# Shaping a nanobody against a WxL domain-containing protein

The target, a WxL domain-containing protein from Lactiplantibacillus plantarum: MDNGDTDLAGASLDFGTNQITAATKDDNYDNTNKSAAVSVVDLRGTAAGWDLRVKQNDVFKNDKAVANKELTGAILTLNGVLDSNASTTGADATANTGVALDTLNSDKVLMTAAVGKGNGKNVADIAKSQLMVPKTTARATGSYSTTLTWSLNTAPANS

The starting nanobody: QVQLQESGGGLVQAGGSLKLSCTASGLTFSTYAMGWFRQIARKKREFVASIGSSGGYTNYLDSVKGRFIISRDDAKNTLYLQMNSLKPEDTAVYYCAAAKRGLTFEGPFGYDYWGQGTQVTVSS

Computed backbone of the complex, before any changes:
């Protein structure tokens, strides 16, 4: 049954091919998908709290190149901001900025609802996320990509 | 043994109204969060609305807020979707879904049981 898929297409990030930066510092690329967001829906009515966690599954890899296959040293930083207009009034989860995915397969917390908070819908706007690529990283033409795993825990990390 | 059966779909002119029902059996209905999803052929199922178990919150897709009203009658094991001010873009197969866990992402993730769907067609 295809309705069991866990696709979070609204959370996709696209950093494009923009390019020409001074050789004296690292490149920082802005996400181009301005609607990128992750929504958590808590319908339990208990205000028990929760954490939204994310991990990077693999290094960024080129779709075609053999040389410079990996985008060595690149760091994806997620910048979460609670979208209060899209979120349930009073739900008041806290979204984190500066969430650097600098360790593969390591969960990072993007958004947390403490006990007493988080009922209903909370939307983390991640459109302002950035990809840093070191100036020394050799690059091939083509598309570099990776995947992220998102998870929900029913008890927040600090509860 | 868990069965969800939708009804109430049909053809309606733009601006009109329909009320969908979903009757549930084989579960303790009052303890489940319930949702409505819709699907146009060859596209992914789209979240429409959800309602928590007794006393829980409601949640709506932005494009249906103010037009659609989700409700439930636990004594009748029935979930409802009142659809008002219907637009041609609301045309889809509508699915009822049930979730044991009330914490999920907005898509179909976390819903354990699904109905067979009912067609809603909105003519211009």
């Amino acid at each position: 049954m295809d309705n069991g898929d866990t696709d979070l297409a609204g959370a996709s990030l696209d950093f494009g091919t923009n390019q020409i930066t001074a050789a004296t510092k690292d490149d920082n690329y802005d996400n181009t998908n301005k609607s990128a967001a992750v929504s958590v829906v808590d319908l339990r009515g208990t205000a028990a709290g929760w954490d939204l966690r994310v991990k990077q599954n693999d290094v960024f890899k080129n779709d075609k190149a053999v040389a410079n296959k990996e985008l060595t040293g690149a760091i994806l930083t997620l910048n979460g901001v609670l979208d209060s207009n899209a979120s349930t009034t009073g739900a008041d989860a806290t979204a984190n900025t500066g969430v650097a995915l600098d360790t593969l397969n390591s969960d990072k917390v993007l958004m947390t609802a403490a006990v007493g908070k988080g009922n209903g819908k909370n939307v983390a706007d991640i459109a302002k996320s950035q990809l840093m690529v070191p100036k020394t990283t050799a690059r091939a033409t083509g598309s570099y990509s990776t995947t992220l795993t998102w998870s929900l825990n029913t008890a927040p990390a600090n509860s | 043994q868990v069965q969800l059966q939708e009804s109430g779909g049909g053809l309606v002119q733009a601006g009109g109204s329909l009320k969908l029902s979903c009757t549930a059996s084989g579960l303790t209905f009052s303890t489940y969060a319930m949702g409505w999803f819709r699907q146009i052929a060859r596209k992914k199922r789209e979240f429409v609305a959800s309602i928590g178990s007794s006393g829980g919150y409601t949640n709506y897709l932005d494009s249906v807020k103010g037009r659609f009203i989700i409700s439930r009658d636990d004594a009748k094991n029935t979930l409802y979707l009142q659809m008002n001010s219907l637009k041609p873009e609301d045309t889809a197969v509508y699915y009822c879904a049930a979730a044991k866990r009330g914490l999920t992402f907005e898509g179909p993730f976390g819903y354990d049981y699904w109905g067979q769907g009912t067609q809603v067609t909105v003519s211009s």

Residues are numbered sequentially along each chain, without an antibody numbering scheme. All structures and outcomes here are model predictions, and none has been checked by experiment.

The target site includes strand residues V38 to D42, W50, L52, K121, W150 and L152, with loop residues such as L43, R44, G120 and T154. The starting binder's CDR3 lies alongside it, with G102 and T104 forming backbone hydrogen bonds to target L43 and V41. Binder L103 and F105 pack into the surface, while E106 makes a salt bridge with target K121. CDR1 and CDR2 touch target L43, N119 and K121.

Each step mutates the running best, initially the starting nanobody, and is compared with it.

## N59V/R101E

What comes of N59V in CDR2 together with R101E in CDR3? The predicted effect is positive, and this becomes the running best.

Binder N59 touched only target K121, whereas valine also reaches V41, L43 and G120, a patch that plausibly suits a nonpolar side chain. E101 loses the arginine's hydrogen bond to the target L152 backbone and makes no steady contact. Nearby, binder E106 gains a hydrogen bond to target S39, Y57 trades its hydrogen bond with target N119 for packing on L43, and A33 leaves L43. Neither mutation can be credited alone.

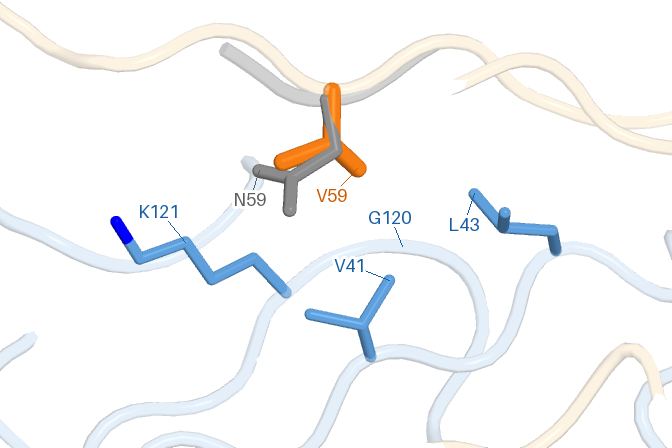
N59V beside target V41, L43, G120 and K121, with the old side chain gray, the new one orange and target residues blue. Dashes in these pictures mark polar contacts in a single prediction; the description keeps to bonds found in a majority of the models.

## G102Y/L103Y

How does CDR3 take two tyrosines, G102Y/L103Y? The predicted effect is strongly negative.

Binder G102 bonded to the backbone of target L43, and L103 nestled among target D42, R44, W50, L152 and T154. The variant cannot be placed reliably on the target. Two aromatic rings may overcrowd this closely fitted stretch.

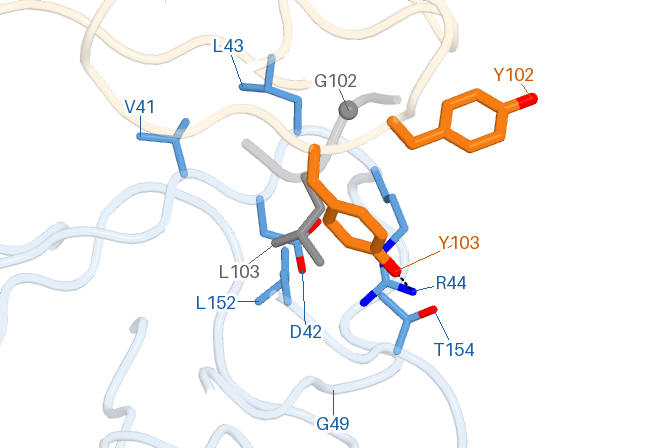
G102Y/L103Y near target D42, L43, R44, L152 and T154.

## G52L/T104K

What happens with G52L in CDR2 and T104K in CDR3? This pair has a large negative predicted effect.

Binder G52 only grazed target L43, while T104 held the backbone of target V41. No dependable binding arrangement emerges afterward. Leucine may lack room, or lysine's charge may be unwelcome beside a nonpolar residue.

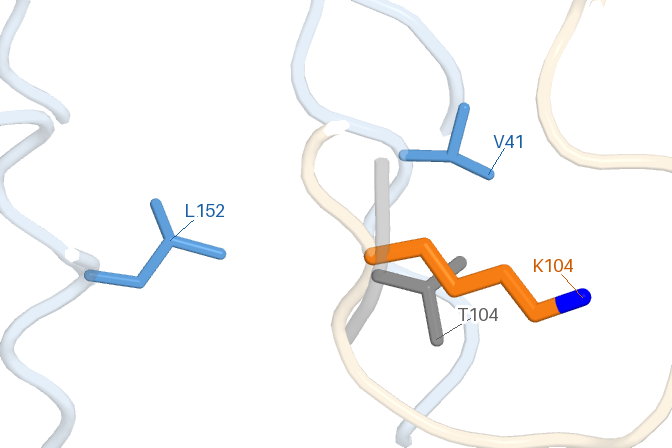
T104K with target V41 and L152.

## F105L

Does F105L, alone in CDR3, change the picture? It does: the predicted effect is negative.

The binder's phenylalanine spread across target L8, V38, L52, W150, S151 and L152. Leucine retains only L8 and L152. In this setting, the smaller side chain appears to leave a hydrophobic patch less well covered.

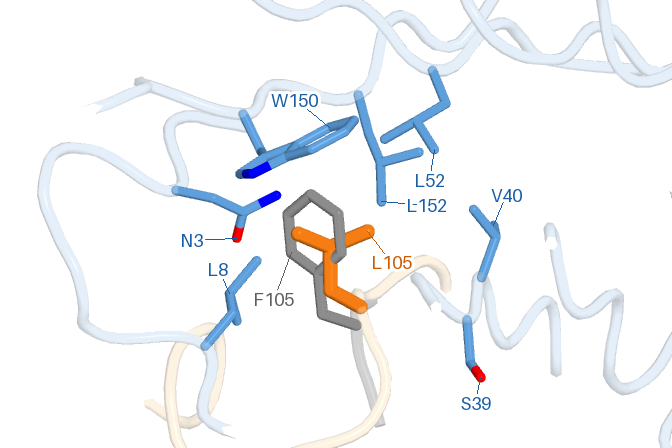
F105L among target L8, L52, W150 and L152.

## G52V/G56V

Where do two CDR2 valines, G52V/G56V, lead? They lead to a sharply negative predicted effect.

Binder G52 brushed target L43 and G56 had no steady partner, yet replacing them leaves the docking uncertain. Glycine permits tight packing and backbone angles that valine resists, so either could matter for the loop's shape.

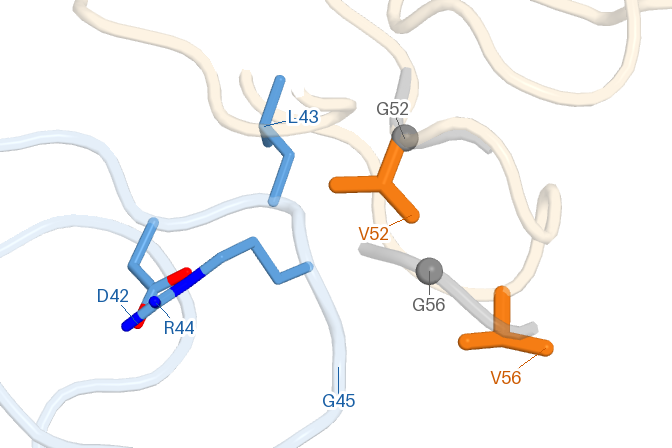
G52V/G56V laid onto the earlier design's pose, near target D42, L43, R44 and G45.

## L103Y/E106D

How does L103Y fare when paired with E106D in CDR3? The predicted effect is heavily negative, and the running best stands.

Binder L103 sat against target W50 and its neighbors, while E106 engaged target S39, V41 and K121. The model now finds no convincing placement. Aspartate keeps the charge but may fall short of K121, and tyrosine may be too bulky, although it has only appeared in pairs.

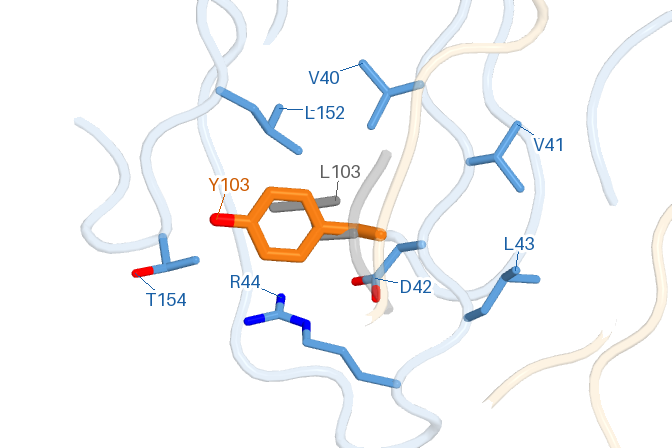
L103Y with target V40, D42, R44, L152 and T154.

## T104M/F105L

What does T104M/F105L do in CDR3? Its predicted effect is positive, and both mutations join the running best.

Binder M104 keeps the backbone hydrogen bond to target V41. L105 touches only target L152 out of phenylalanine's broad footprint, and binder V59 loses target V41. Since F105L alone was unfavorable, methionine makes the difference when leucine is present. The contacts do not explain why.

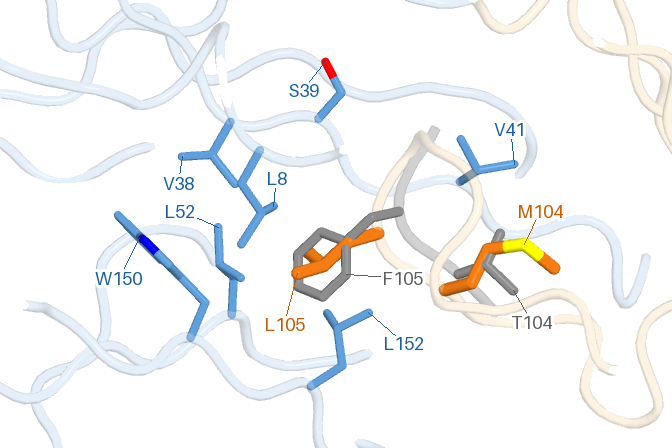
T104M/F105L near target V38, V41, W150 and L152.

## L103I

Does it matter if the CDR3 leucine becomes its isomer, L103I? The predicted effect is about neutral, so leucine stays.

Binder I103 keeps target D42, R44 and W50, exchanging L152 for V40 and T154. This pocket seems to accept either branching pattern in a nonpolar side chain of this size.

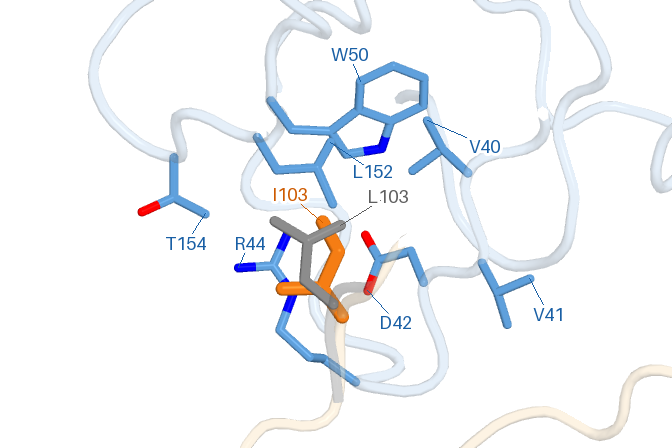
L103I among target V40, D42, R44, W50, L152 and T154.

## G56R

What follows from G56R in CDR2? The prediction shows a negative effect.

Binder G56 skimmed target L43 in the running best. Arginine finds no lasting partner, and binder S50 loses its packing on L43. Replacing glycine may disturb the loop while offering nothing in return.

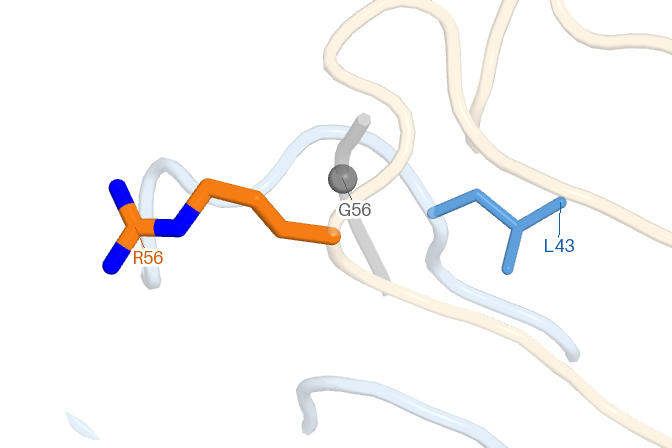
G56R and target L43.

## S50R/G107H

How does the design respond to S50R in CDR2 with G107H in CDR3? The predicted effect is negative by a wide margin.

Binder S50 rested on target L43, while G107 had no regular contact. The variant has no trustworthy docked structure. A long, charged arginine may fit poorly against L43, or histidine may distort CDR3.

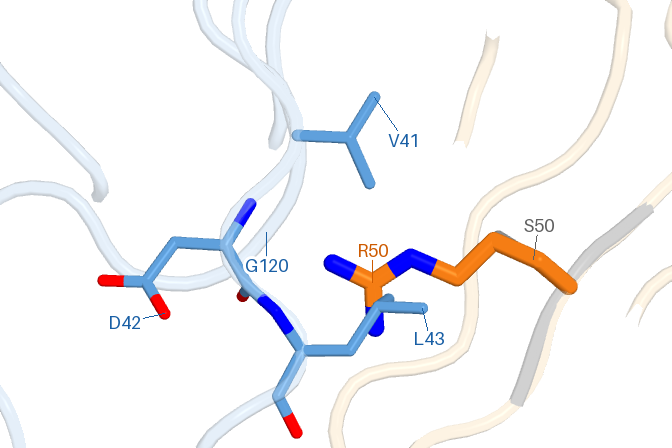
S50R laid onto the earlier design's pose, with target V41, D42, L43 and G120.

## L105V/P108F

What is the result of L105V/P108F in CDR3? A strongly negative effect is predicted.

Binder L105 touched target L152, and P108 made no steady contact. With both replaced, the binder's position becomes uncertain. Valine may be too short, or the loop may depend on proline's rigidity.

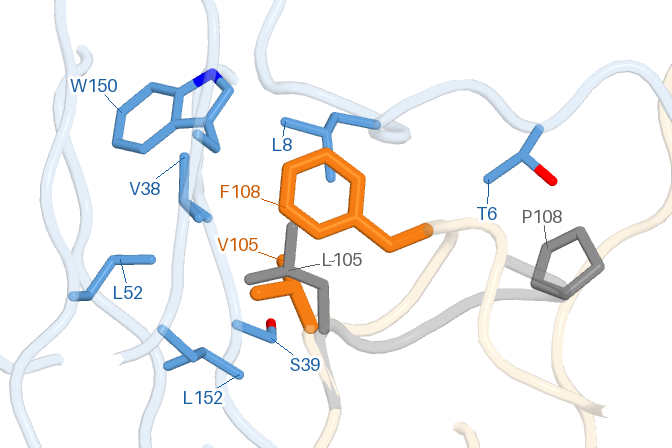
L105V/P108F near target L8, V38, W150 and L152.

## P108W/F109Y

What do the aromatic CDR3 mutations P108W/F109Y bring? Their predicted effect is large and negative.

Binder W108, like the proline, has no steady partner. Y109 loses phenylalanine's packing on target L8, and binder S50 leaves target L43. The added hydroxyl may suit L8 poorly, and a shaping role for proline would fit both replacements at 108.

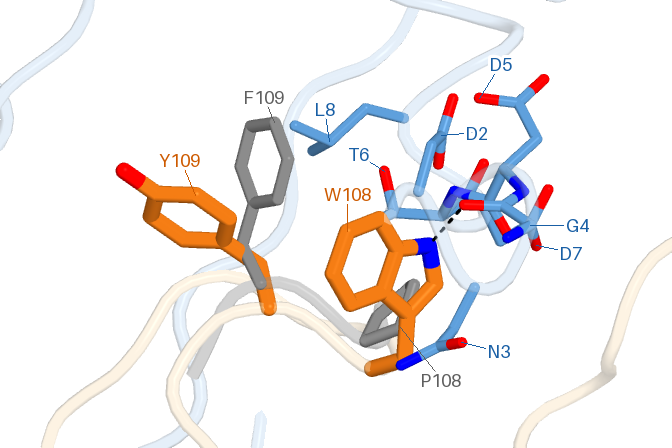
P108W/F109Y beside target D2 through L8.

## Y57A/V59I

How does Y57A/V59I play out in CDR2? The predicted effect is roughly nil, leaving the running best unchanged.

Binder Y57 covered target L43, G45, N119 and G120, whereas alanine scarcely reaches L43. I59 adds target V41 to valine's contacts. Binder A33 gains target L43 and M104 packs against target V41, while S50 loses L43. The gains and losses may cancel.

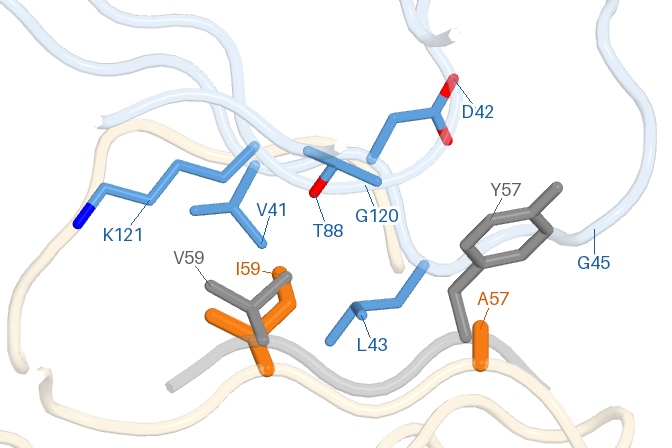
Y57A/V59I with target V41, L43, G45, G120 and K121.

## Y57V

What about Y57V alone in CDR2? Here the predicted effect is positive, making this the running best.

Binder V57 keeps target L43 and gives up the tyrosine's contacts with G45, N119 and G120. Those contacts evidently are dispensable. A compact nonpolar group may fit L43 more comfortably while reaching further than alanine.

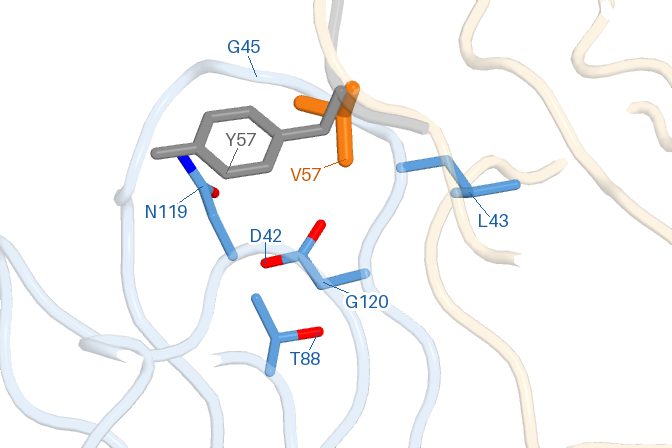
Y57V near target L43, G45, N119 and G120.

## V57T/M104R

What happens with V57T in CDR2 and M104R in CDR3? The predicted effect is steeply negative, and neither is kept.

Binder T57 still touches target L43 and R104 still bonds to the target V41 backbone, though binder S50 loses L43. So small a change in contacts does not account for the drop. Added polarity beside nonpolar target residues is a possible cause, consistent with the earlier pair containing T104K.

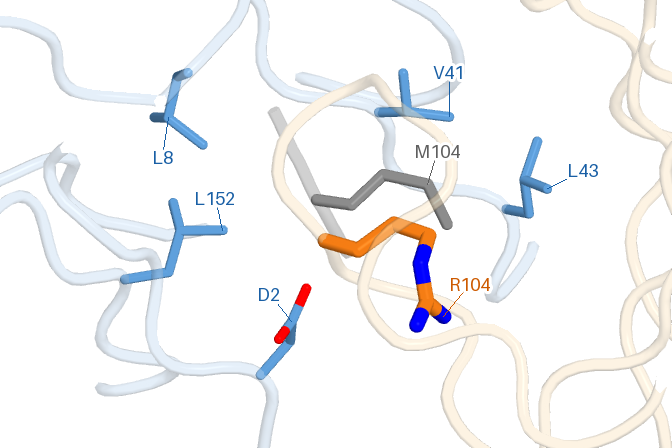
M104R with target L8, V41, L43 and L152.

## The resulting design

The overall best carries Y57V/N59V/R101E/T104M/F105L. It is predicted to be far better than the start, with a confidently modelled interface.

Its sequence: QVQLQESGGGLVQAGGSLKLSCTASGLTFSTYAMGWFRQIARKKREFVASIGSSGGVTVYLDSVKGRFIISRDDAKNTLYLQMNSLKPEDTAVYYCAAAKEGLMLEGPFGYDYWGQGTQVTVSS

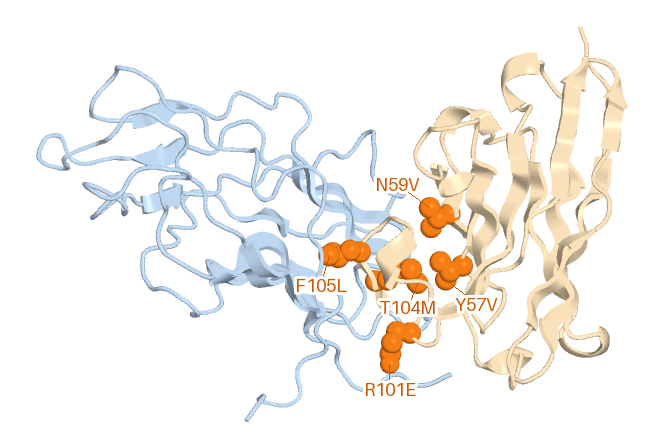
The whole final complex, with the target pale blue, the binder pale orange and side chains that differ from the start as orange spheres.

## What this target wants

The predictions favor a CDR3 that pairs with the target backbone, using binder G102, M104 and E106 against target L43, V41 and S39. They favor leucine or isoleucine at binder 103, beside target W50, and retain glutamate at 106 for the salt bridge to target K121. Leucine at binder 105, on target L152, is favored only together with methionine at 104.

Around target L43, the predictions favor compact binder residues: A33, S50 and a nonpolar valine at 57. Valine at binder 59 covers target G120 and K121.

They disfavor arginine at binder 56. With less certainty, because these mutations came in pairs, they also disfavor tyrosine at 103, positive charge at 50 or 104, and replacing P108 or the glycines at 52, 102 and 107.